Student: The target is acyl-CoA thioesterase from Mesorhizobium: MIDEFGVHSVTLRASTEFKAELKKGDCFSIVGCVQKVGNKSVMLQFSMVDQKSETLFAVYETIEVFVEAEGGSSVTIPQPIRDRLLKFHKEAGVAGTI

The starting binder is: GIRAEASYEDGRLSVTIYLDPDDDDSDETERRITELALEEAARLALKLIKSGQGEFQPVDVAAALRALLQDPGNAPVFDVTIRLQ

Predicted complex (target, then binder):
């Protein structure tokens, strides 16, 4: 199933903030979380860090809006998807019930 | 271009990105690599969450990244590991 609930997500806004220069041959990790779950949107945050020096290279933030698979109208995040997103909230277990 | 290889172990997705040997290592190229890796990590994480997987599936992530980033570059330049917290 492409999606269980007839919804897609589209990127409303995204930004990357560069904190340090990458060099050829560097090895790094991307660590991500769900920053905020709104009624129809989710904010994700990902950080790129050097595995050797632990330097923060970049922070990426994106806001994704849930839309009907047909028609493209925004929709409330289906509860099962909301529950899954909340598992990845950076303070899991303290995310508010909305 | 850019070629990526992905692996999954112990709940951690790792993506290695290779640059084409003819690409220079300018700041612009490195910023493009960084943005691409971050954008793809976010897209794949959200795709896995929406599909009800709830956790990484190495086969699906690797296939998606290879399809998007396929290029025969041979120089090893970046090794990206993706982990959802």

Tutor: Every structure and binding effect here is predicted by computation, not measured.

Student: The first step is E35V/L38I/G54F/V77Y. Binder E35 lies against target T16 and F18, and L38 against target I30, F46, M48 and Y60. G54 grazes target F88, while V77 has no steady partner. Is the predicted binder better, worse or equivalent?

Tutor: About equivalent, so the start remains the running best. The pose shifts, and both new aromatic rings reach target F88, but V35 loses F18 and I38 loses F46. The gains and losses may cancel.

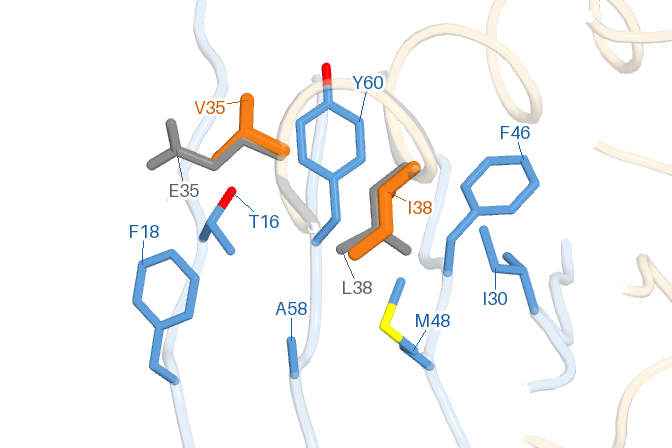
L38I and E35V near target T16, F18, I30, F46, M48 and Y60, with old side chains gray, new ones orange and target residues blue. Dashes in these pictures mark polar contacts in a single prediction; only those that persist from model to model count as bonds in the text.

Student: Binder E30 touches target L22, and L46 touches target L44 and E64. Is E30Q/L46R predicted to weaken binding?

Tutor: Yes, and no reliable pose emerges. Arginine might seem to suit target E64, but it puts a charge beside hydrophobic L44. That could be the cost, though E30Q may contribute.

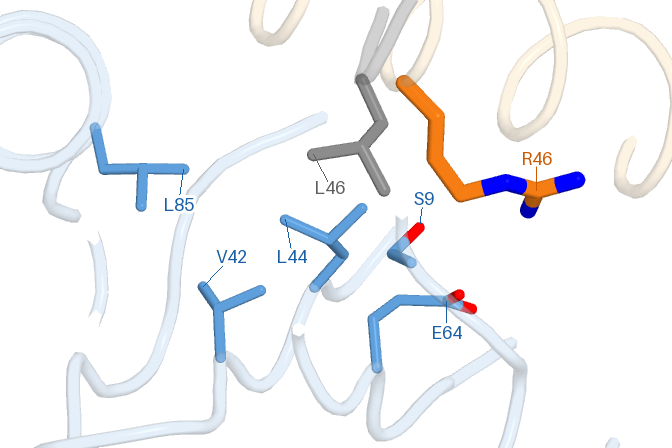
L46R near target V42, L44, E64 and L85.

Student: Next is D25F/D27H/L38W/V77M. Binder D25 touches target K24, D27 sits near the like-charged target E21, L38 lies on the patch around target F46, and V77 is free. Is predicted binding diminished?

Tutor: Yes, diminished, and the binder cannot be placed with confidence. Tryptophan may be too large for the space leucine fills, although no mutation is tested alone.

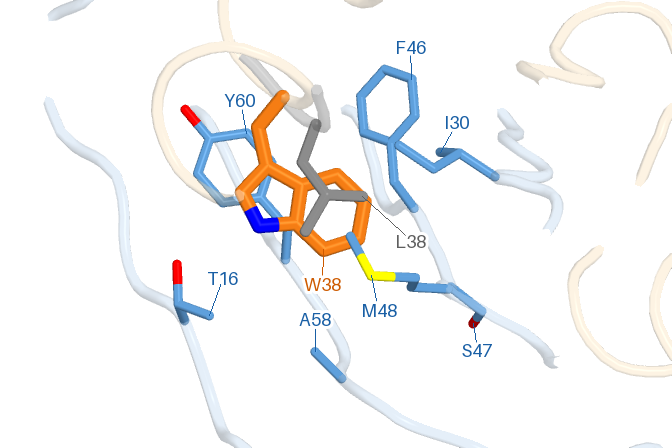
L38W near target I30, F46, M48 and Y60.

Student: I only have budget for predicted improvements. Does I49V/G52Y/D79L/V80Y qualify? Binder I49 meets target R84, L85 and F88, with a backbone hydrogen bond to R84. V80 meets target F28 and I30, while G52 and D79 skim target R84 and F28, respectively.

Tutor: It doesn't; predicted binding goes down, leaving the pose uncertain. Valine shortens a well-packed side chain, and the tyrosines may crowd their neighbors.

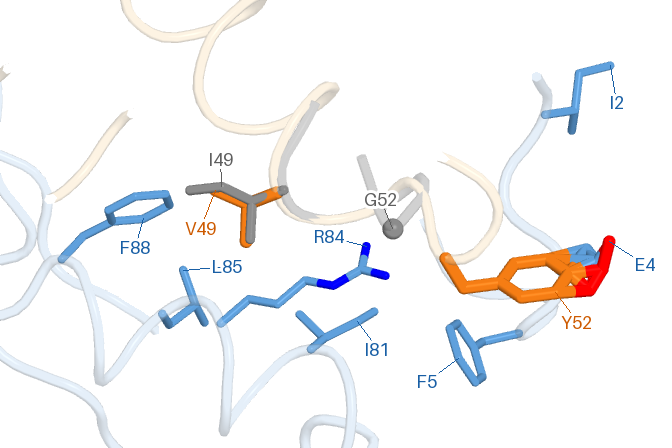
I49V and G52Y near target I81, R84, L85 and F88.

Student: Evaluate E30I/T34I/E35A/I49V. Binder E30 touches target L22, T34 target F18 and M48, E35 target T16 and F18, and I49 the target helix around L85. Better, worse or equivalent?

Tutor: Predicted worse, with no dependable pose. I49V recurs, which suggests that the target helix needs isoleucine's reach, but both times it comes with other mutations.

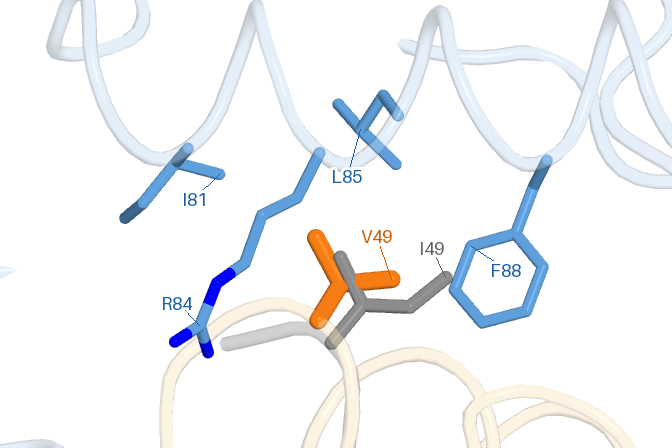
I49V near target I81, R84, L85 and F88.

Student: Does E35Y/A41L/V77I/I82P weaken predicted binding? Binder E35 rests on target T16 and F18, A41 and I82 both touch target I30, and V77 has no regular contact.

Tutor: Yes, it does, and the placement is unresolved. Proline lacks the backbone NH used in strand pairing, and leucine may overfill alanine's space. Either could matter, as could the tyrosine.

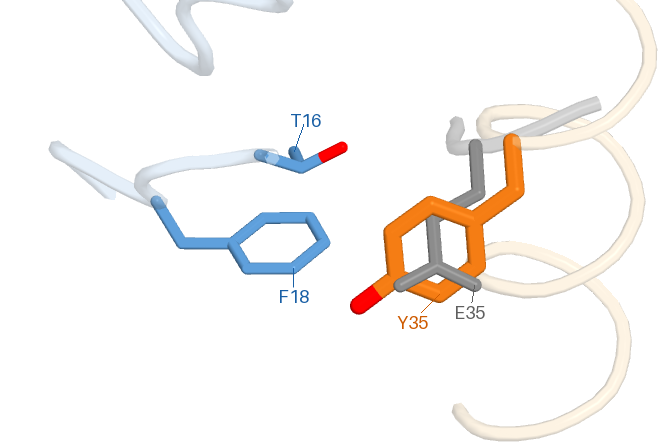
E35Y near target T16 and F18.

Student: In D27E/F78W/R83Y/L84V, binder D27 is near the negative target E21, and the rest have no steady contacts. Is binding expected to be diminished?

Tutor: No, it is predicted to be about the same, so the start stays. W78 reaches target G32, C33, F46 and F88, while the other new residues make no lasting contact. The contacts don't explain why that added packing brings no gain.

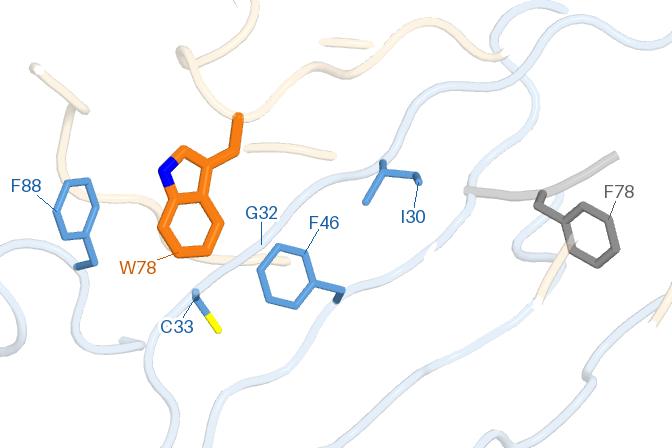
F78W near target G32, C33, F46 and F88, with the old binder laid onto the new pose.

Student: Does T34Y/L38Y/V80I/L84H earn a place in my budget? Binder T34 touches target F18 and M48, L38 the patch around target F46, and V80 target F28 and I30. L84 is free.

Tutor: It doesn't; predicted binding falls, without a trustworthy pose. Like tryptophan, tyrosine at binder position 38 accompanies a loss, whereas isoleucine was tolerated. I infer that this site prefers a medium aliphatic side chain.

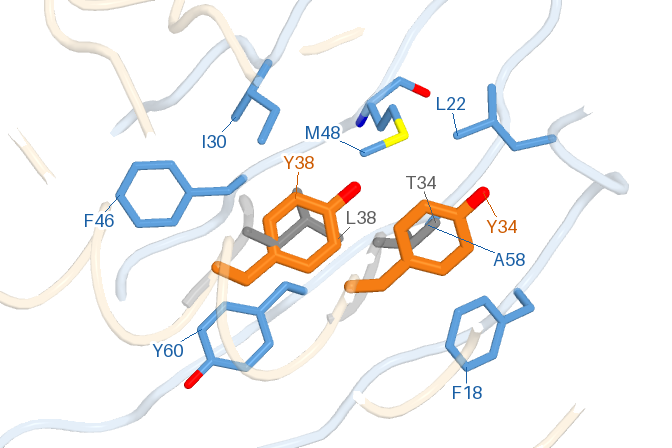
L38Y and T34Y near target F18, L22, I30, F46, M48 and Y60.

Student: Evaluate E30K/P76F. Binder E30 touches target L22, and P76, in the third strand, has no steady partner. What is the prediction?

Tutor: A far better binder, and the new running best. The pose shifts. K30 keeps target L22 and hydrogen-bonds to its backbone. F76 forms a backbone hydrogen bond with target G32 and packs against G32, F46 and F88. Binder A64, L65 and L68 also gain target E54, V49 and L56, respectively.

Replacing proline frees a backbone NH and adds a ring, plausibly supporting strand pairing and hydrophobic packing together. Lysine may also suit the nearby target E21 better than glutamate does, so the credit cannot be divided.

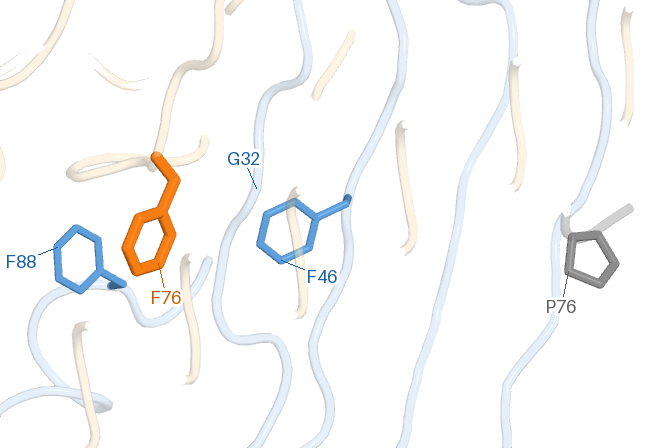
P76F near target G32, F46 and F88, with the old binder laid onto the new pose.

Student: On that design, does T34I/K50R/G54T/P72R weaken predicted binding? Binder T34 touches target F18 and M48, while K50 hydrogen-bonds to target S9 and touches F66. G54 has no steady contact, and P72 brushes target V31, H89 and K90.

Tutor: No, it strengthens it in the prediction, and becomes the running best. I34 adds target L22, fitting a hydrophobic patch. R50 trades the S9 bond for a salt bridge with target D3, keeps F66 and makes a backbone hydrogen bond to R84. T54 settles against target R84 and F88, while R72 only grazes K90. Some binder loop contacts rearrange too. T34I was in a losing set earlier, so a group's result need not describe each member.

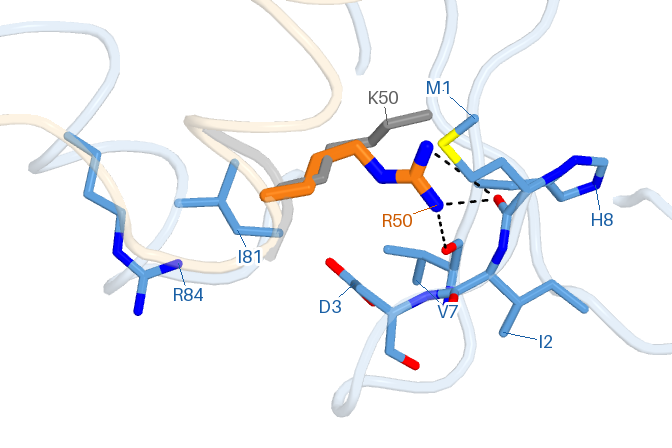
K50R near target D3, H8, I81 and R84.

Student: Is predicted binding diminished in A42Y/D71Y/N74Y/D79W? Binder A42 sits on target F46 and Y60, and D71 near the like-charged target E91. N74 touches target F88 and hydrogen-bonds to the K87 backbone, while D79 hydrogen-bonds to target Q51.

Tutor: Yes, greatly diminished in the prediction. Y42 gains hydrogen bonds to target T11 and E64 along with wider packing, and Y71 meets target C33 and K90. But the hydrogen bonds of binder N74 and D79 vanish, as does K30's to target L22. The new bulk probably disturbs a fit that was already close.

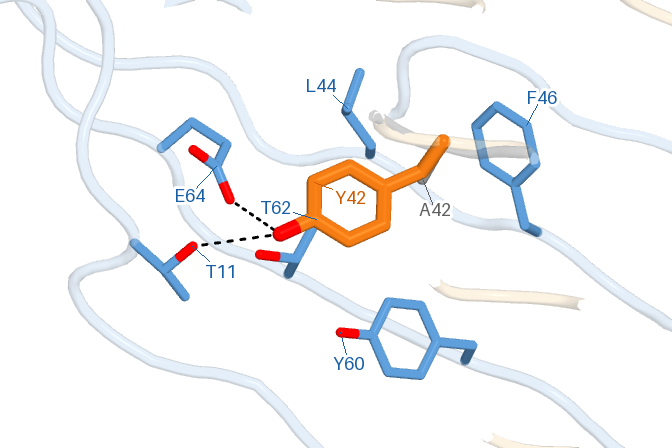
A42Y near target T11, L44, F46, Y60, T62 and E64.

Student: Is A41S/K47I/G52D/F76L worth my budget? Binder A41 touches target I30 and F46, K47 touches target M1, and G52 skims target R84. F76 pairs with target G32 and packs against F46 and F88.

Tutor: No; predicted binding drops sharply. The pose shifts, L76 and I47 have no steady partners, and S41 loses target I30. D52 gains a salt bridge to target R84, which is not enough. Leucine still has a backbone NH, so the ring at binder position 76 may be what holds the strand in place.

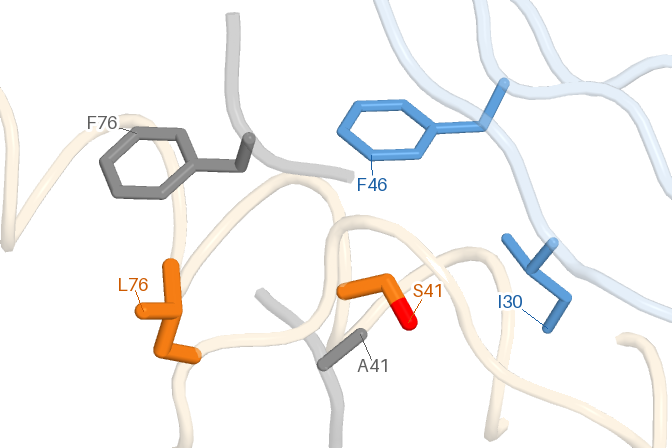
F76L and A41S near target I30 and F46, with the old binder laid onto the new pose.

Student: Evaluate A42P/V61L/F76E/F78M. Binder A42 touches target F46 and Y60, and V61 grazes target S29. F76 and F78 pack against target G32 and I30, respectively, and pair with their backbones. Better, worse or equivalent?

Tutor: Predicted far worse, with no convincing pose. Proline tends to break a helix, and glutamate puts charge where a ring met target F46 and F88. Both main binding elements may suffer at once.

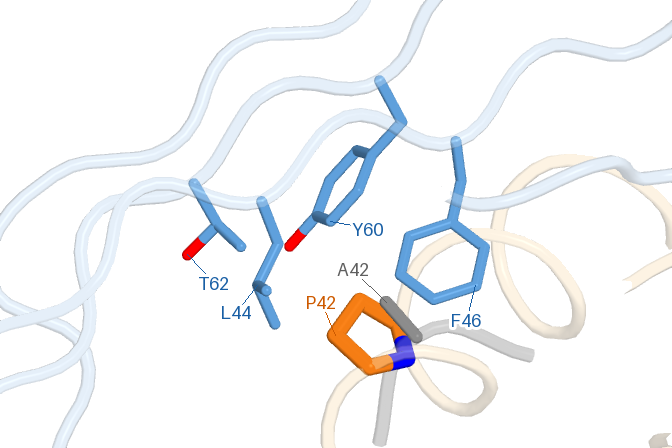
A42P near target L44, F46, Y60 and T62.

Student: Does V15I/L46A/D60E/A63I weaken modelled binding? Binder L46 lies against target E64, V15 and A63 lightly touch target I30 and E54, respectively, and D60 is free.

Tutor: Yes, severely, and no pose is dependable. Alanine removes most of the leucine's packing surface. Since arginine here also accompanied a loss, leucine's size and nonpolar character may both matter, though neither mutation is isolated.

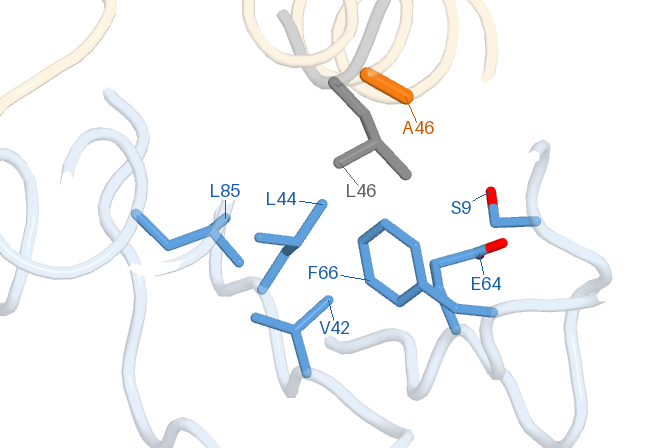
L46A near target L44, E64, F66 and L85.

Student: Consider A37F/A41L/F76W/D79A. Binder A37 skims target I30 and M48, A41 touches target I30 and F46, F76 sits on target G32, F46 and F88, and D79 hydrogen-bonds to target Q51. Is predicted binding diminished?

Tutor: Yes, by a large margin. The pose shifts, and although F37 reaches target I30, L41 keeps only glancing contact. W76 and A79 have no steady partners, and the binder helix loses contacts with target E21 and L22. Phenylalanine may fit position 76 particularly well, or the enlarged helix residues may push the binder aside.

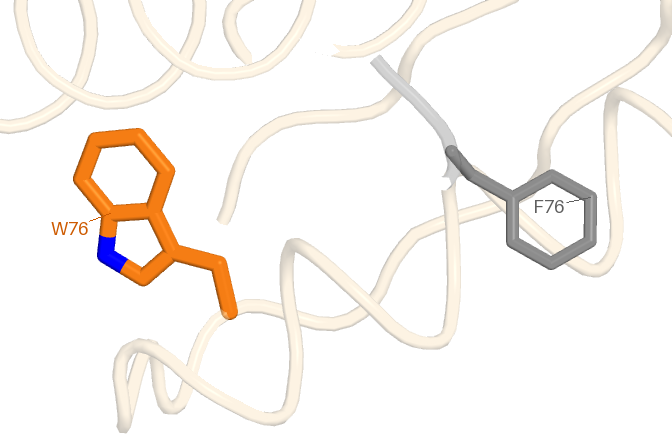
F76W, with the old binder laid onto the new pose and no target residue close enough to draw.

Student: Does D24A/E35Q/S51N/D71G qualify for my budget? Binder D24 is free, E35 touches target T16 and F18, S51 grazes target R84, and D71 sits near the negative target E91.

Tutor: It qualifies; predicted binding goes up, making this the running best. Q35 hydrogen-bonds to target T16, though it loses F18. G71 removes the like-charge pairing and forms a backbone hydrogen bond with target A92. A24 stays free, and N51 only skims target I2, D3 and R84. Elsewhere, binder V61 gains target S29 and T54 loses R84. The new hydrogen bonds and reduced repulsion are plausible contributors.

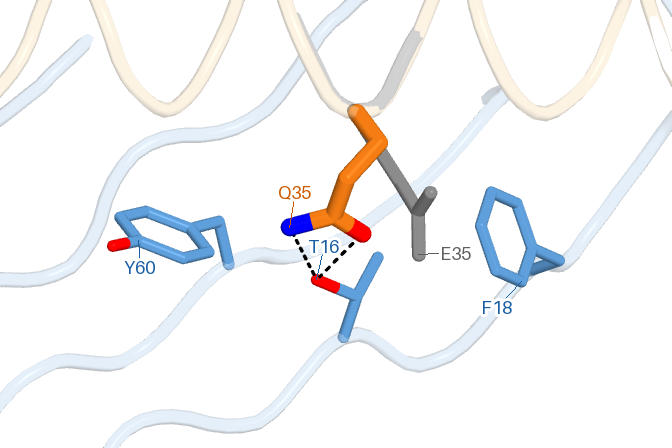
E35Q near target T16, F18 and Y60.

Student: Evaluate A45M/N51L. Binder A45 touches target F46, and N51 brushes target I2, D3 and R84. Better, worse or equivalent?

Tutor: Predicted about equivalent, so the running best stays. M45 adds target C33 and L51 remains peripheral, but binder L38, I49 and F76 lose target S47, F88 and G32 packing, respectively. Methionine seems to gain its contact at its neighbors' expense.

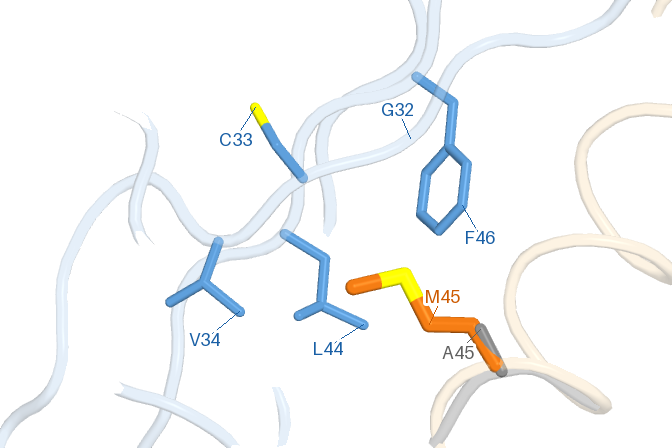
A45M near target G32, C33, L44 and F46.

Student: Which design is best overall?

Tutor: The one carrying E30K/P76F, T34I/K50R/G54T/P72R and D24A/E35Q/S51N/D71G. It is predicted to bind far better than the start, with a confidently modelled interface. Its sequence is: GIRAEASYEDGRLSVTIYLDPDDADSDETKRRIIQLALEEAARLALKLIRNGQTEFQPVDVAAALRALLQGRGNAFVFDVTIRLQ

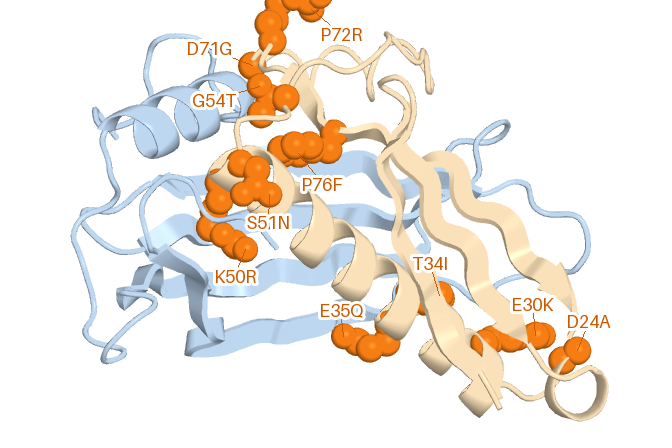
The final complex, with the target pale blue, the binder pale orange and side chains that differ from the start as orange spheres.

Student: What does this target want from a binder?

Tutor: The predictions favor a helix and a strand sharing the hydrophobic surface around target I30, F46 and M48. On the binder helix, they favor aliphatic I34, L38, L46 and I49, with small alanines at 41 and 42. On the binder strand, F76, F78 and V80 pair with the backbones of target G32, I30 and F28, and the F76 ring reaches target F46 and F88. Around the edges, they favor polar K30, Q35, R50, N74 and D79 on the binder, with glycine at 71.

They disfavor large aromatics at binder positions 38 and 42, prolines within the binding helix or strand, replacing F76, and trimming L46 or I49. These preferences are inferred from grouped mutations, and extra contacts often bring no predicted gain when existing ones are lost.